# Mutating a nanobody against the ribonuclease P protein

The surface covered by this nanobody comprised a hydrophobic patch, where a helix lay against a β-sheet, and a rim bearing lysine and arginine side chains. It belonged to the protein component of ribonuclease P from Lactobacillales. All structures and changes in binding described here were predicted by computer, and none was measured experimentally.

Target sequence: MKKSYRVKSEKDFQALFSKGKSYANRKFVIYRLAKEQPHYRLGLSVSKKLGNAVTRNLIKRRLRHIVMALDLKDCHHDIVIIARKGVEGLTYQEMKSNLIHVLKIADLL

Starting nanobody: QVQLVESGGALVQPGGSLRLSCAASGFTLDDSVVRWYRQAPGKEREWVAGMIMASGITSYEDSVKGRFTISRDDARNTVYLQMNSLKPEDTAVYYCNVFNLREYWGQGTQVTVSS

Co-folded model of the target and the binder:
């Protein structure tokens, strides 16, 4: 995923905390904030309690692939996805299904 | 039973320090977003600081940045707000807000900064 698609700056997180909207299902928490920008930006948070660095990086890689495969071309939000307990035990298809579900709750699909 | 309890509010002189605690019981904070809000008399509740527990990312409102620090103690399932260099304008009821599957609010703790 291109660097321009990542939420990184302190001001971006400040805006998400102060003004962002939050949504959740049993597997994911979503924060979103509408921005004047040409496309969405993505931040991922995976707790050290979900596994070692290899496991956490695999989870992040899969989540990026799922989001990139979804058609979010009209999305102009900053989006932060937080993996909840249990995500480390999901298959790719289960992870995709749960992520699609929470993105629909968050009005992003 | 689910509870979110703030503590540590007190009367303190300008320039003083306090540490607020937000202790959760009945659920773990691990995959939560924790935020501190405050409300001064006659004003709207305002965001002060936040932490994404999963990543440890923190952020602060501009007027408290450099003076307030959010931290955690996972063994106690508690988040803290260390408040240094306190000013009269920091006088407010401070609330802990937690979001994971549901949104939880504490009852608040009073901080008064007065000479």
């Amino acid at each position: 995923m291109k660097k321009s698609y990542r939420v990184k700056s302190e001001k971006d997180f400040q805006a998400l905390f102060s003004k962002g909207k939050s949504y959740a299902n049993r597997k994911f928490v979503i924060y979103r904030l509408a921005k004047e920008q040409p496309h969405y930006r993505l931040g991922l948070s995976v707790s050290k309690k979900l596994g070692n660095a290899v496991t956490r990086n695999l989870i992040k890689r899969r989540l990026r692939h799922i989001v990139m495969a979804l058609d979010l071309k009209d999305c102009h939000h900053d989006i932060v996805i937080i993996a909840r307990k249990g995500v480390e035990g999901l298959t790719y298809q289960e992870m995709k299904s749960n992520l699609i579900h929470v993105l629909k709750i968050a009005d992003l699909l | 039973q689910v509870q979110l309890v703030e503590s540590g509010g007190a009367l303190v002189q300008p320039g003083g320090s306090l540490r607020l605690s937000c202790a959760a019981s009945g659920f773990t904070l691990d995959d939560s977003v924790v935020r501190w809000y405050r409300q001064a008399p006659g004003k709207e509740r305002e965001w002060v600081a936040g932490m994404i527990m999963a990543s440890g990312i923190t952020s602060y409102e501009d007027s408290v940045k450099g003076r307030f620090t959010i931290s955690r103690d996972d063994a106690r399932n508690t988040v803290y707000l260390q408040m240094n260099s306190l000013k009269p304008e920091d006088t407010a009821v401070y609330y802990c807000n937690v979001f994971n599957l549901r949104e939880y609010w504490g009852q608040g703790t009073q901080v008064t900064v007065s000479s």

Residues are numbered sequentially along each chain, without an antibody numbering scheme. In the starting model, binder V33, R35, W47, I52 and I57 covered the patch around target F13, F17, Y31 and I82. Binder F99 lay along the strand at target S22 to A24, while binder D30 and D31 met the basic rim. Each mutant was made from the best design so far, called the working design, and compared with it.

## 1. I52T

Binder I52, in CDR2, rested against target F13, F17 and I82. With threonine there, computed binding went down sharply, and the nanobody could no longer be placed with confidence. Threonine keeps the β-branch but is smaller and polar, which probably suited these hydrophobic neighbours poorly.

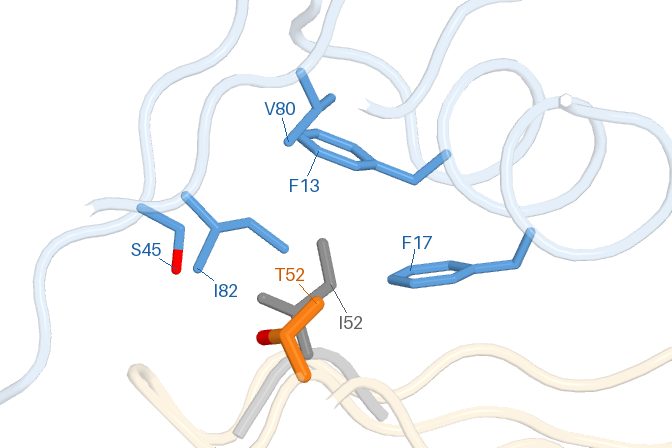
I52T is shown near target F13, F17 and I82, with the old side chain gray, the new one orange and target residues blue. Each close-up shows one of several predicted models, with close polar atoms joined by dashes; the text goes by what most predictions agree on, which may be fewer bonds.

## 2. T58D

Aspartate replaced binder T58, a CDR2 residue that only grazed target F17. Predicted binding was essentially unchanged, and the mutation was not kept. The aspartate was just as peripheral, which may explain why its charge was tolerated.

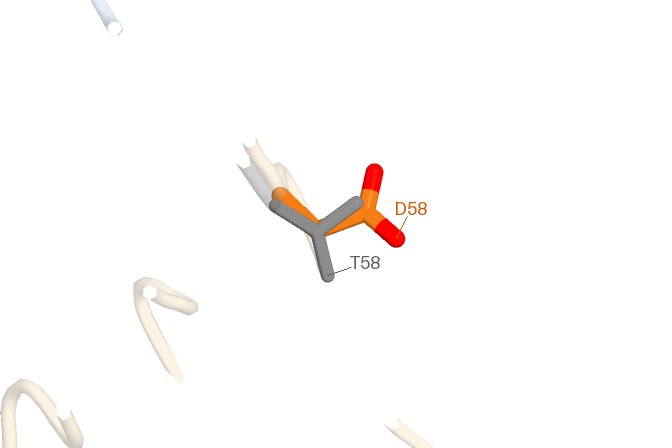
T58D is shown with no target residue close enough to draw.

## 3. D30N/D31T/S55G

In CDR1, binder D30 and D31 formed salt bridges with target K49 and R84, respectively, while binder S55 in CDR2 hydrogen-bonded to target S45. Replacing all three made the modelled interaction weaker. The neutral CDR1 residues still touched their partners, and the glycine bonded to target S45 through its backbone, but both salt bridges were gone. Lost charge pairing was a likely cause, although the effects of the three mutations could not be separated.

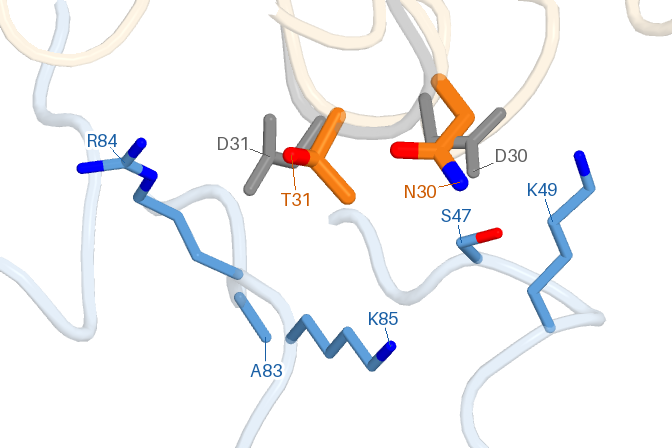
D30N and D31T are shown beside target K49, R84 and K85.

## 4. M51E

Binder M51, in CDR2, made only glancing contact with target F17. The glutamate mutant ranked worse. The new side chain found no steady partner, and nearby contacts shifted: some hydrogen bonds formed, but binder I52 left target F13 and binder S59 lost its bond to the backbone of target Q14. Methionine may therefore have mattered by supporting the shape of the loop.

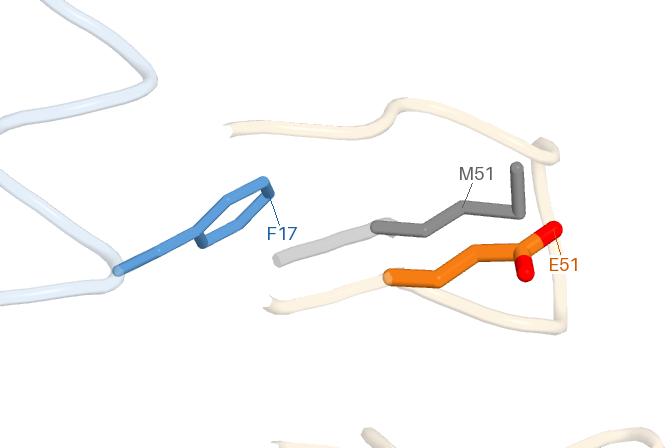
M51E is shown near target F17.

## 5. I57L/F99Y/L101N

This mutant altered binder I57 in CDR2, which touched target F13, and two CDR3 residues: F99, lying on target S22, Y23, A24 and V29, and L101, lying on target N25. Predicted binding was far weaker, and no reliable arrangement of the complex emerged. Reshaping one nonpolar contact while making two others more polar may have loosened the fit, but no single mutation could be blamed.

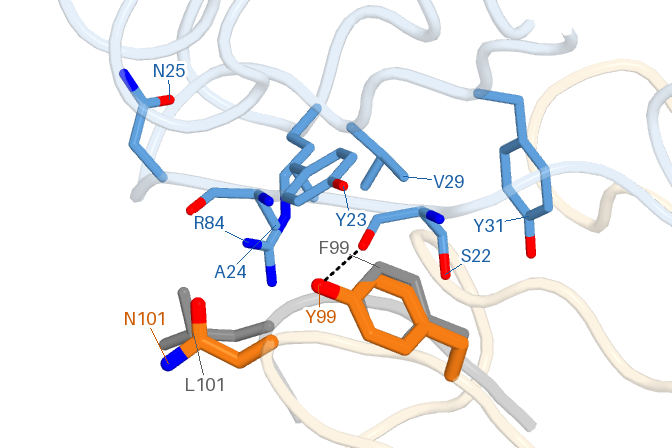
F99Y and L101N are shown with target S22 to N25 and V29.

## 6. I57T

Binder I57, the neighbour of target F13, was next changed alone, to threonine. The modelled interaction became much weaker. Threonine lost that contact and merely brushed target F17, and binder D62 lost its hydrogen bond to target Q14. The position appeared to need a side chain large and nonpolar enough to cover the ring of target F13.

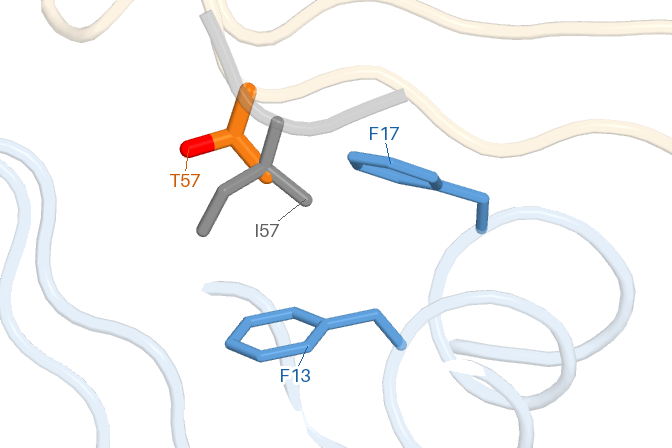
I57T is shown beside target F13 and F17.

## 7. R35F

Binder R35, in CDR1, lay against target F17 and hydrogen-bonded to its backbone. Phenylalanine was predicted to boost binding, and this mutant replaced the starting nanobody as the working design. The ring gave up the hydrogen bond but contacted both target F17 and Y31, while binder S59 gained a bond to the backbone of target E10. Aromatic packing plausibly outweighed the lost polar contact.

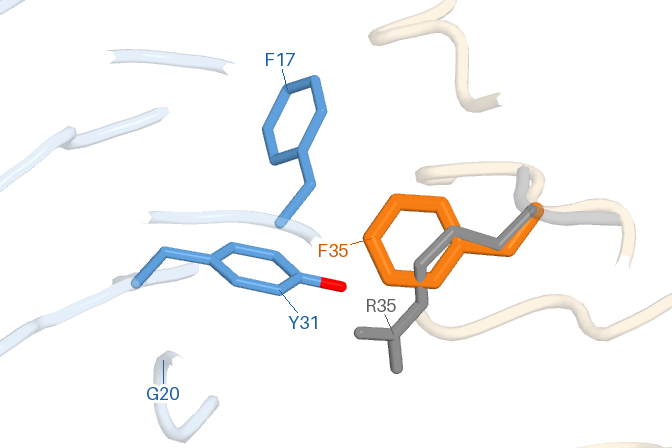
R35F is shown with target F17, G20 and Y31.

## 8. V33I

Binder V33, a CDR1 residue touching target Y31, was lengthened to isoleucine. Computed binding went down. Although isoleucine also reached target I82, binder F99 lost contact with target Y31, and binder D31 lost a hydrogen bond to the backbone of target K85. With binder F35 already against target Y31, the extra bulk may have crowded the site.

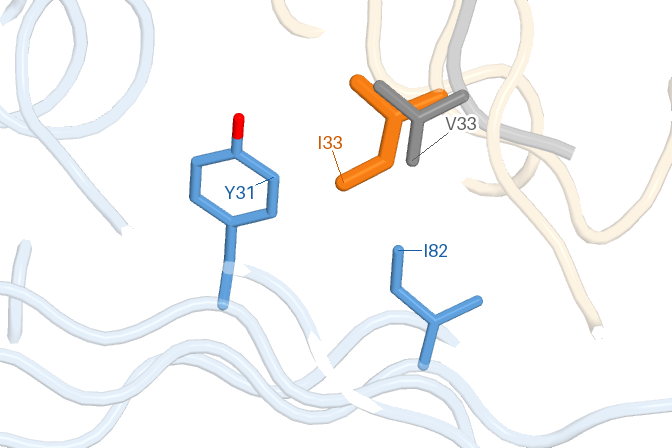
V33I is shown beside target Y31 and I82.

## 9. G50I/I52L/I57L

Three CDR2 residues changed together: G50, which skimmed target F17; I52, then touching target F17 and I82; and I57, against target F13. The mutant ranked far worse, and its position on the target was uncertain. All the replacements were hydrophobic, so shape was the likelier problem, whether from bulk in place of glycine or from the different branching of leucine.

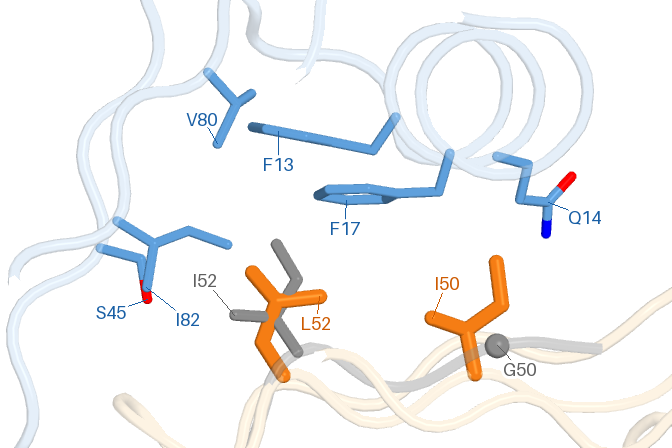
G50I and I52L are shown near target F13, Q14, F17 and I82.

## 10. N100E

Binder N100, in CDR3, sat at the fringe of target A24, V29 and R84. Glutamate was predicted to diminish binding greatly. It formed a salt bridge with target R84, but binder D31 lost its own bridge to that arginine, and binder F99 came away from target Y31. The two carboxylates may have competed for one partner, so that the new bridge cost more than it supplied.

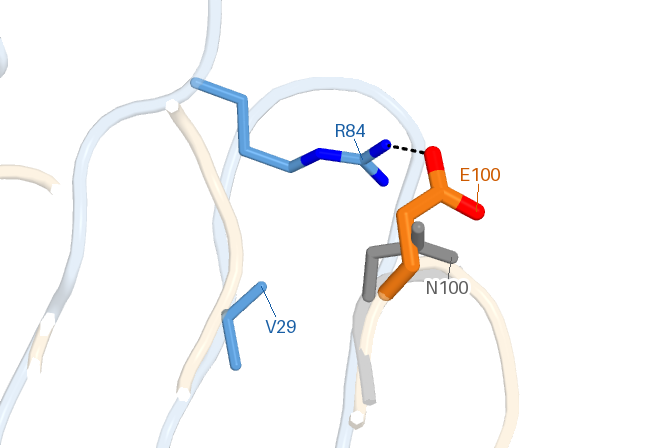
N100E is shown with target V29 and R84.

## 11. D30L/T58R/F99Y

Before these mutations, binder D30 paired with target K49, binder T58 lightly touched target E10, and binder F99 covered target S22 to A24, V29 and Y31. Computed binding went down steeply, leaving no trustworthy model of the contacts. Removing the acid or adding a hydroxyl to a closely packed ring could each have contributed. Both mutants containing F99Y fared badly, but neither isolated it.

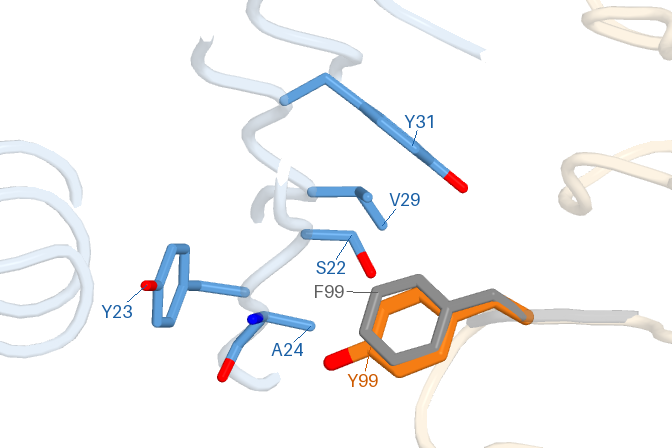
F99Y is shown against target S22 to A24, V29 and Y31.

## 12. V33I/F35R/L101Y

This mutant enlarged binder V33, beside target Y31; restored arginine in place of binder F35, on target F17 and Y31; and substituted tyrosine for binder L101, on target N25. The modelled interaction got stronger, and all three mutations entered the working design.

Binder I33 now touched target F17, V29, Y31 and I82. Binder R35 hydrogen-bonded to target Y31 and the backbone of target F17, and binder Y101 lay on target N25 and R26. V33I had been unfavorable in mutant 8, so flexible arginine may have accommodated it better than a rigid ring did. The gain could also have come from the tyrosine.

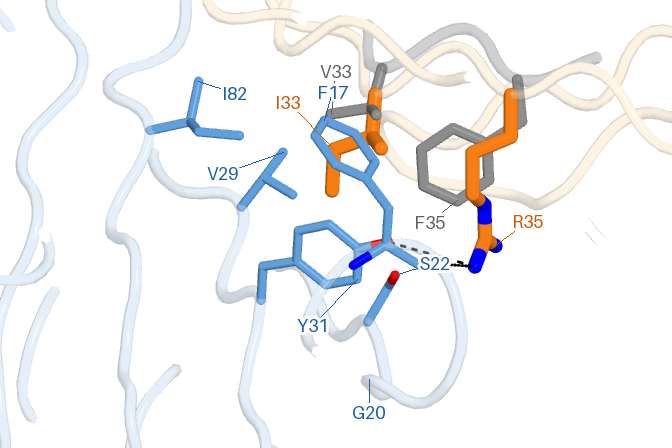
V33I and F35R are shown with target F17, V29, Y31 and I82.

## 13. D31W/S32A/N100E

Binder D31 was salt-bridged to target R84, its neighbour S32 had no steady target contact, and binder N100 only grazed target A24, V29 and R84. With all three replaced, predicted binding was stronger, and the mutant became the working design.

The tryptophan spread across target S47, K49, L50, R84 and K85, while the alanine stayed out of contact. Lysine and arginine have long hydrocarbon stems, so even a basic rim can support an aromatic ring. Binder E100 bridged to target R84 as in mutant 10, but now without a rival acid at binder position 31. This exchange of roles could explain the contrast, although no mutation could be credited individually.

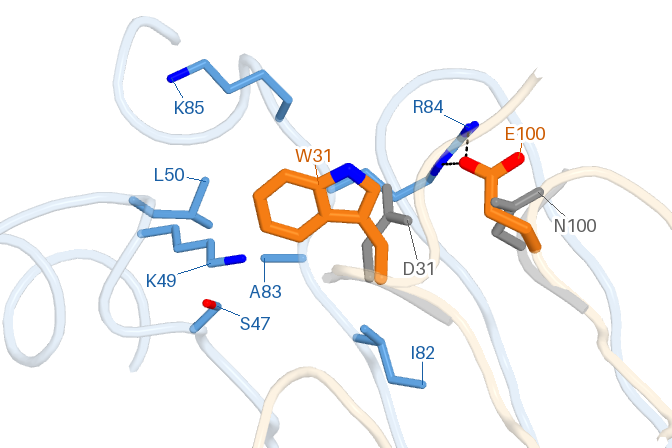
D31W and N100E are shown among target S47, K49, L50, R84 and K85.

## 14. D30G

Glycine replaced binder D30, which still formed its salt bridge with target K49. The mutant ranked worse, and the position no longer made steady contact with the target. As in mutants 3 and 11, the result was consistent with a useful charge pair, though glycine may also have loosened CDR1.

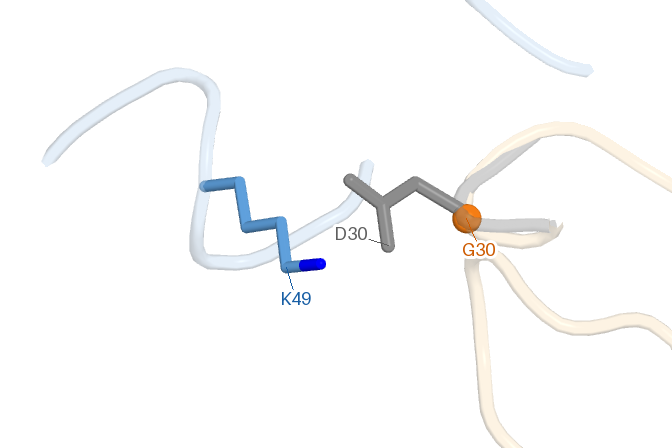
D30G is shown beside target K49.

## 15. Y101F

This mutation removed the hydroxyl from binder Y101, which rested on target N25. Computed binding stayed about level, and the working design kept tyrosine. Phenylalanine made the same contact, suggesting that the hydroxyl contributed little.

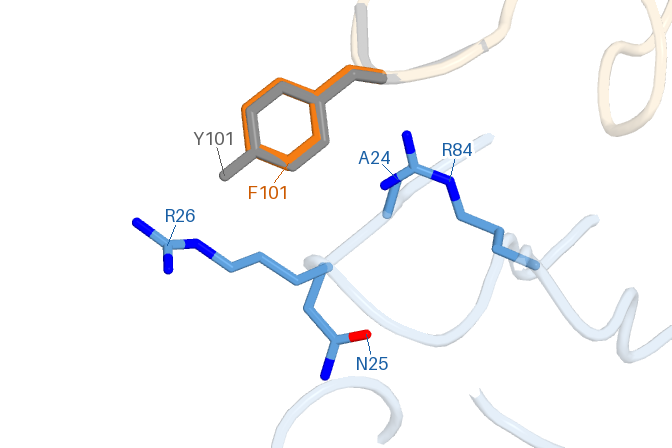
Y101F is shown near target A24, N25 and R26.

## 16. I52V

Binder I52, against target F13, F17 and I82, was shortened to valine. The modelled interaction weakened. Valine retained target F17 and I82 but no longer reached F13. Together with the larger loss for threonine in an earlier background, this suggested that both length and nonpolar character mattered.

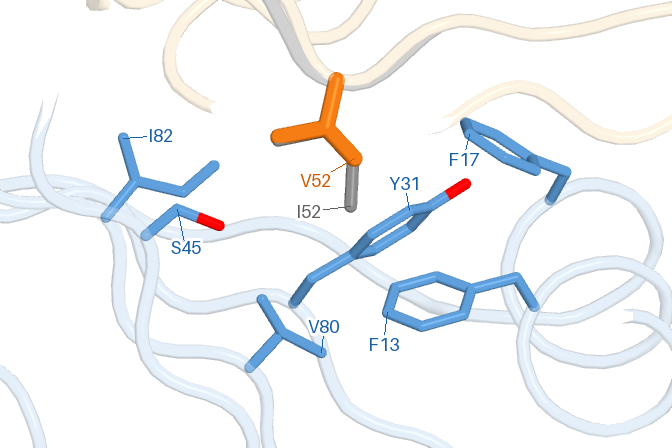
I52V is shown with target F13, F17 and I82.

## The final design

Mutant 13 was the best overall, with predicted binding far stronger than at the start and a confidently modelled interface. It carried D31W/S32A/V33I/N100E/L101Y, binder position 35 having returned to arginine.

Final nanobody: QVQLVESGGALVQPGGSLRLSCAASGFTLDWAIVRWYRQAPGKEREWVAGMIMASGITSYEDSVKGRFTISRDDARNTVYLQMNSLKPEDTAVYYCNVFEYREYWGQGTQVTVSS

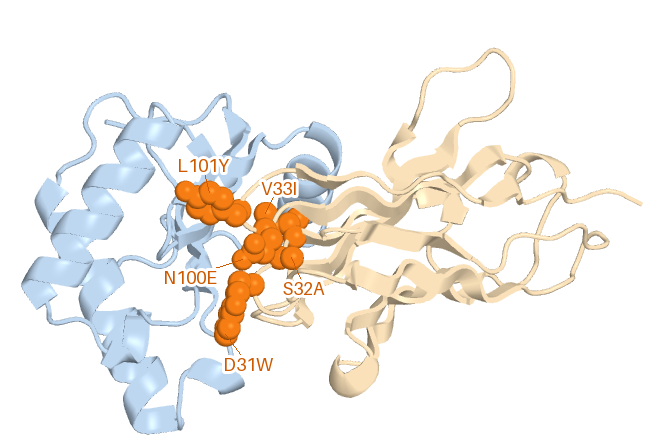
The final complex is shown with the target pale blue, the binder pale orange and side chains that differ from the start as orange spheres.

## What the target wants from a binder

On the patch around target F13, F17, Y31 and I82, the predictions favored closely fitted nonpolar side chains, especially isoleucine at binder positions 52 and 57, with M51 retained alongside. Binder positions 33 and 35 were best considered together: valine suited phenylalanine, whereas isoleucine succeeded with arginine and Y101. The favored design also kept binder W47, S59, Y60 and D62 around target Q14, and binder F99 on the strand at target S22 to A24. Either tyrosine or phenylalanine served at binder position 101.

At the basic rim, the predictions favored an acid at binder position 30 for target K49, and tryptophan at binder position 31 combined with glutamate at 100 for target R84. They argued against shorter or polar residues at binder positions 52 and 57, an acid at 51, isoleucine at 33 beside phenylalanine at 35, and two acids competing for target R84. Tyrosine at binder position 99, bulk at 50 and leucine at 52 or 57 remained suspect, having appeared only in unfavorable combinations.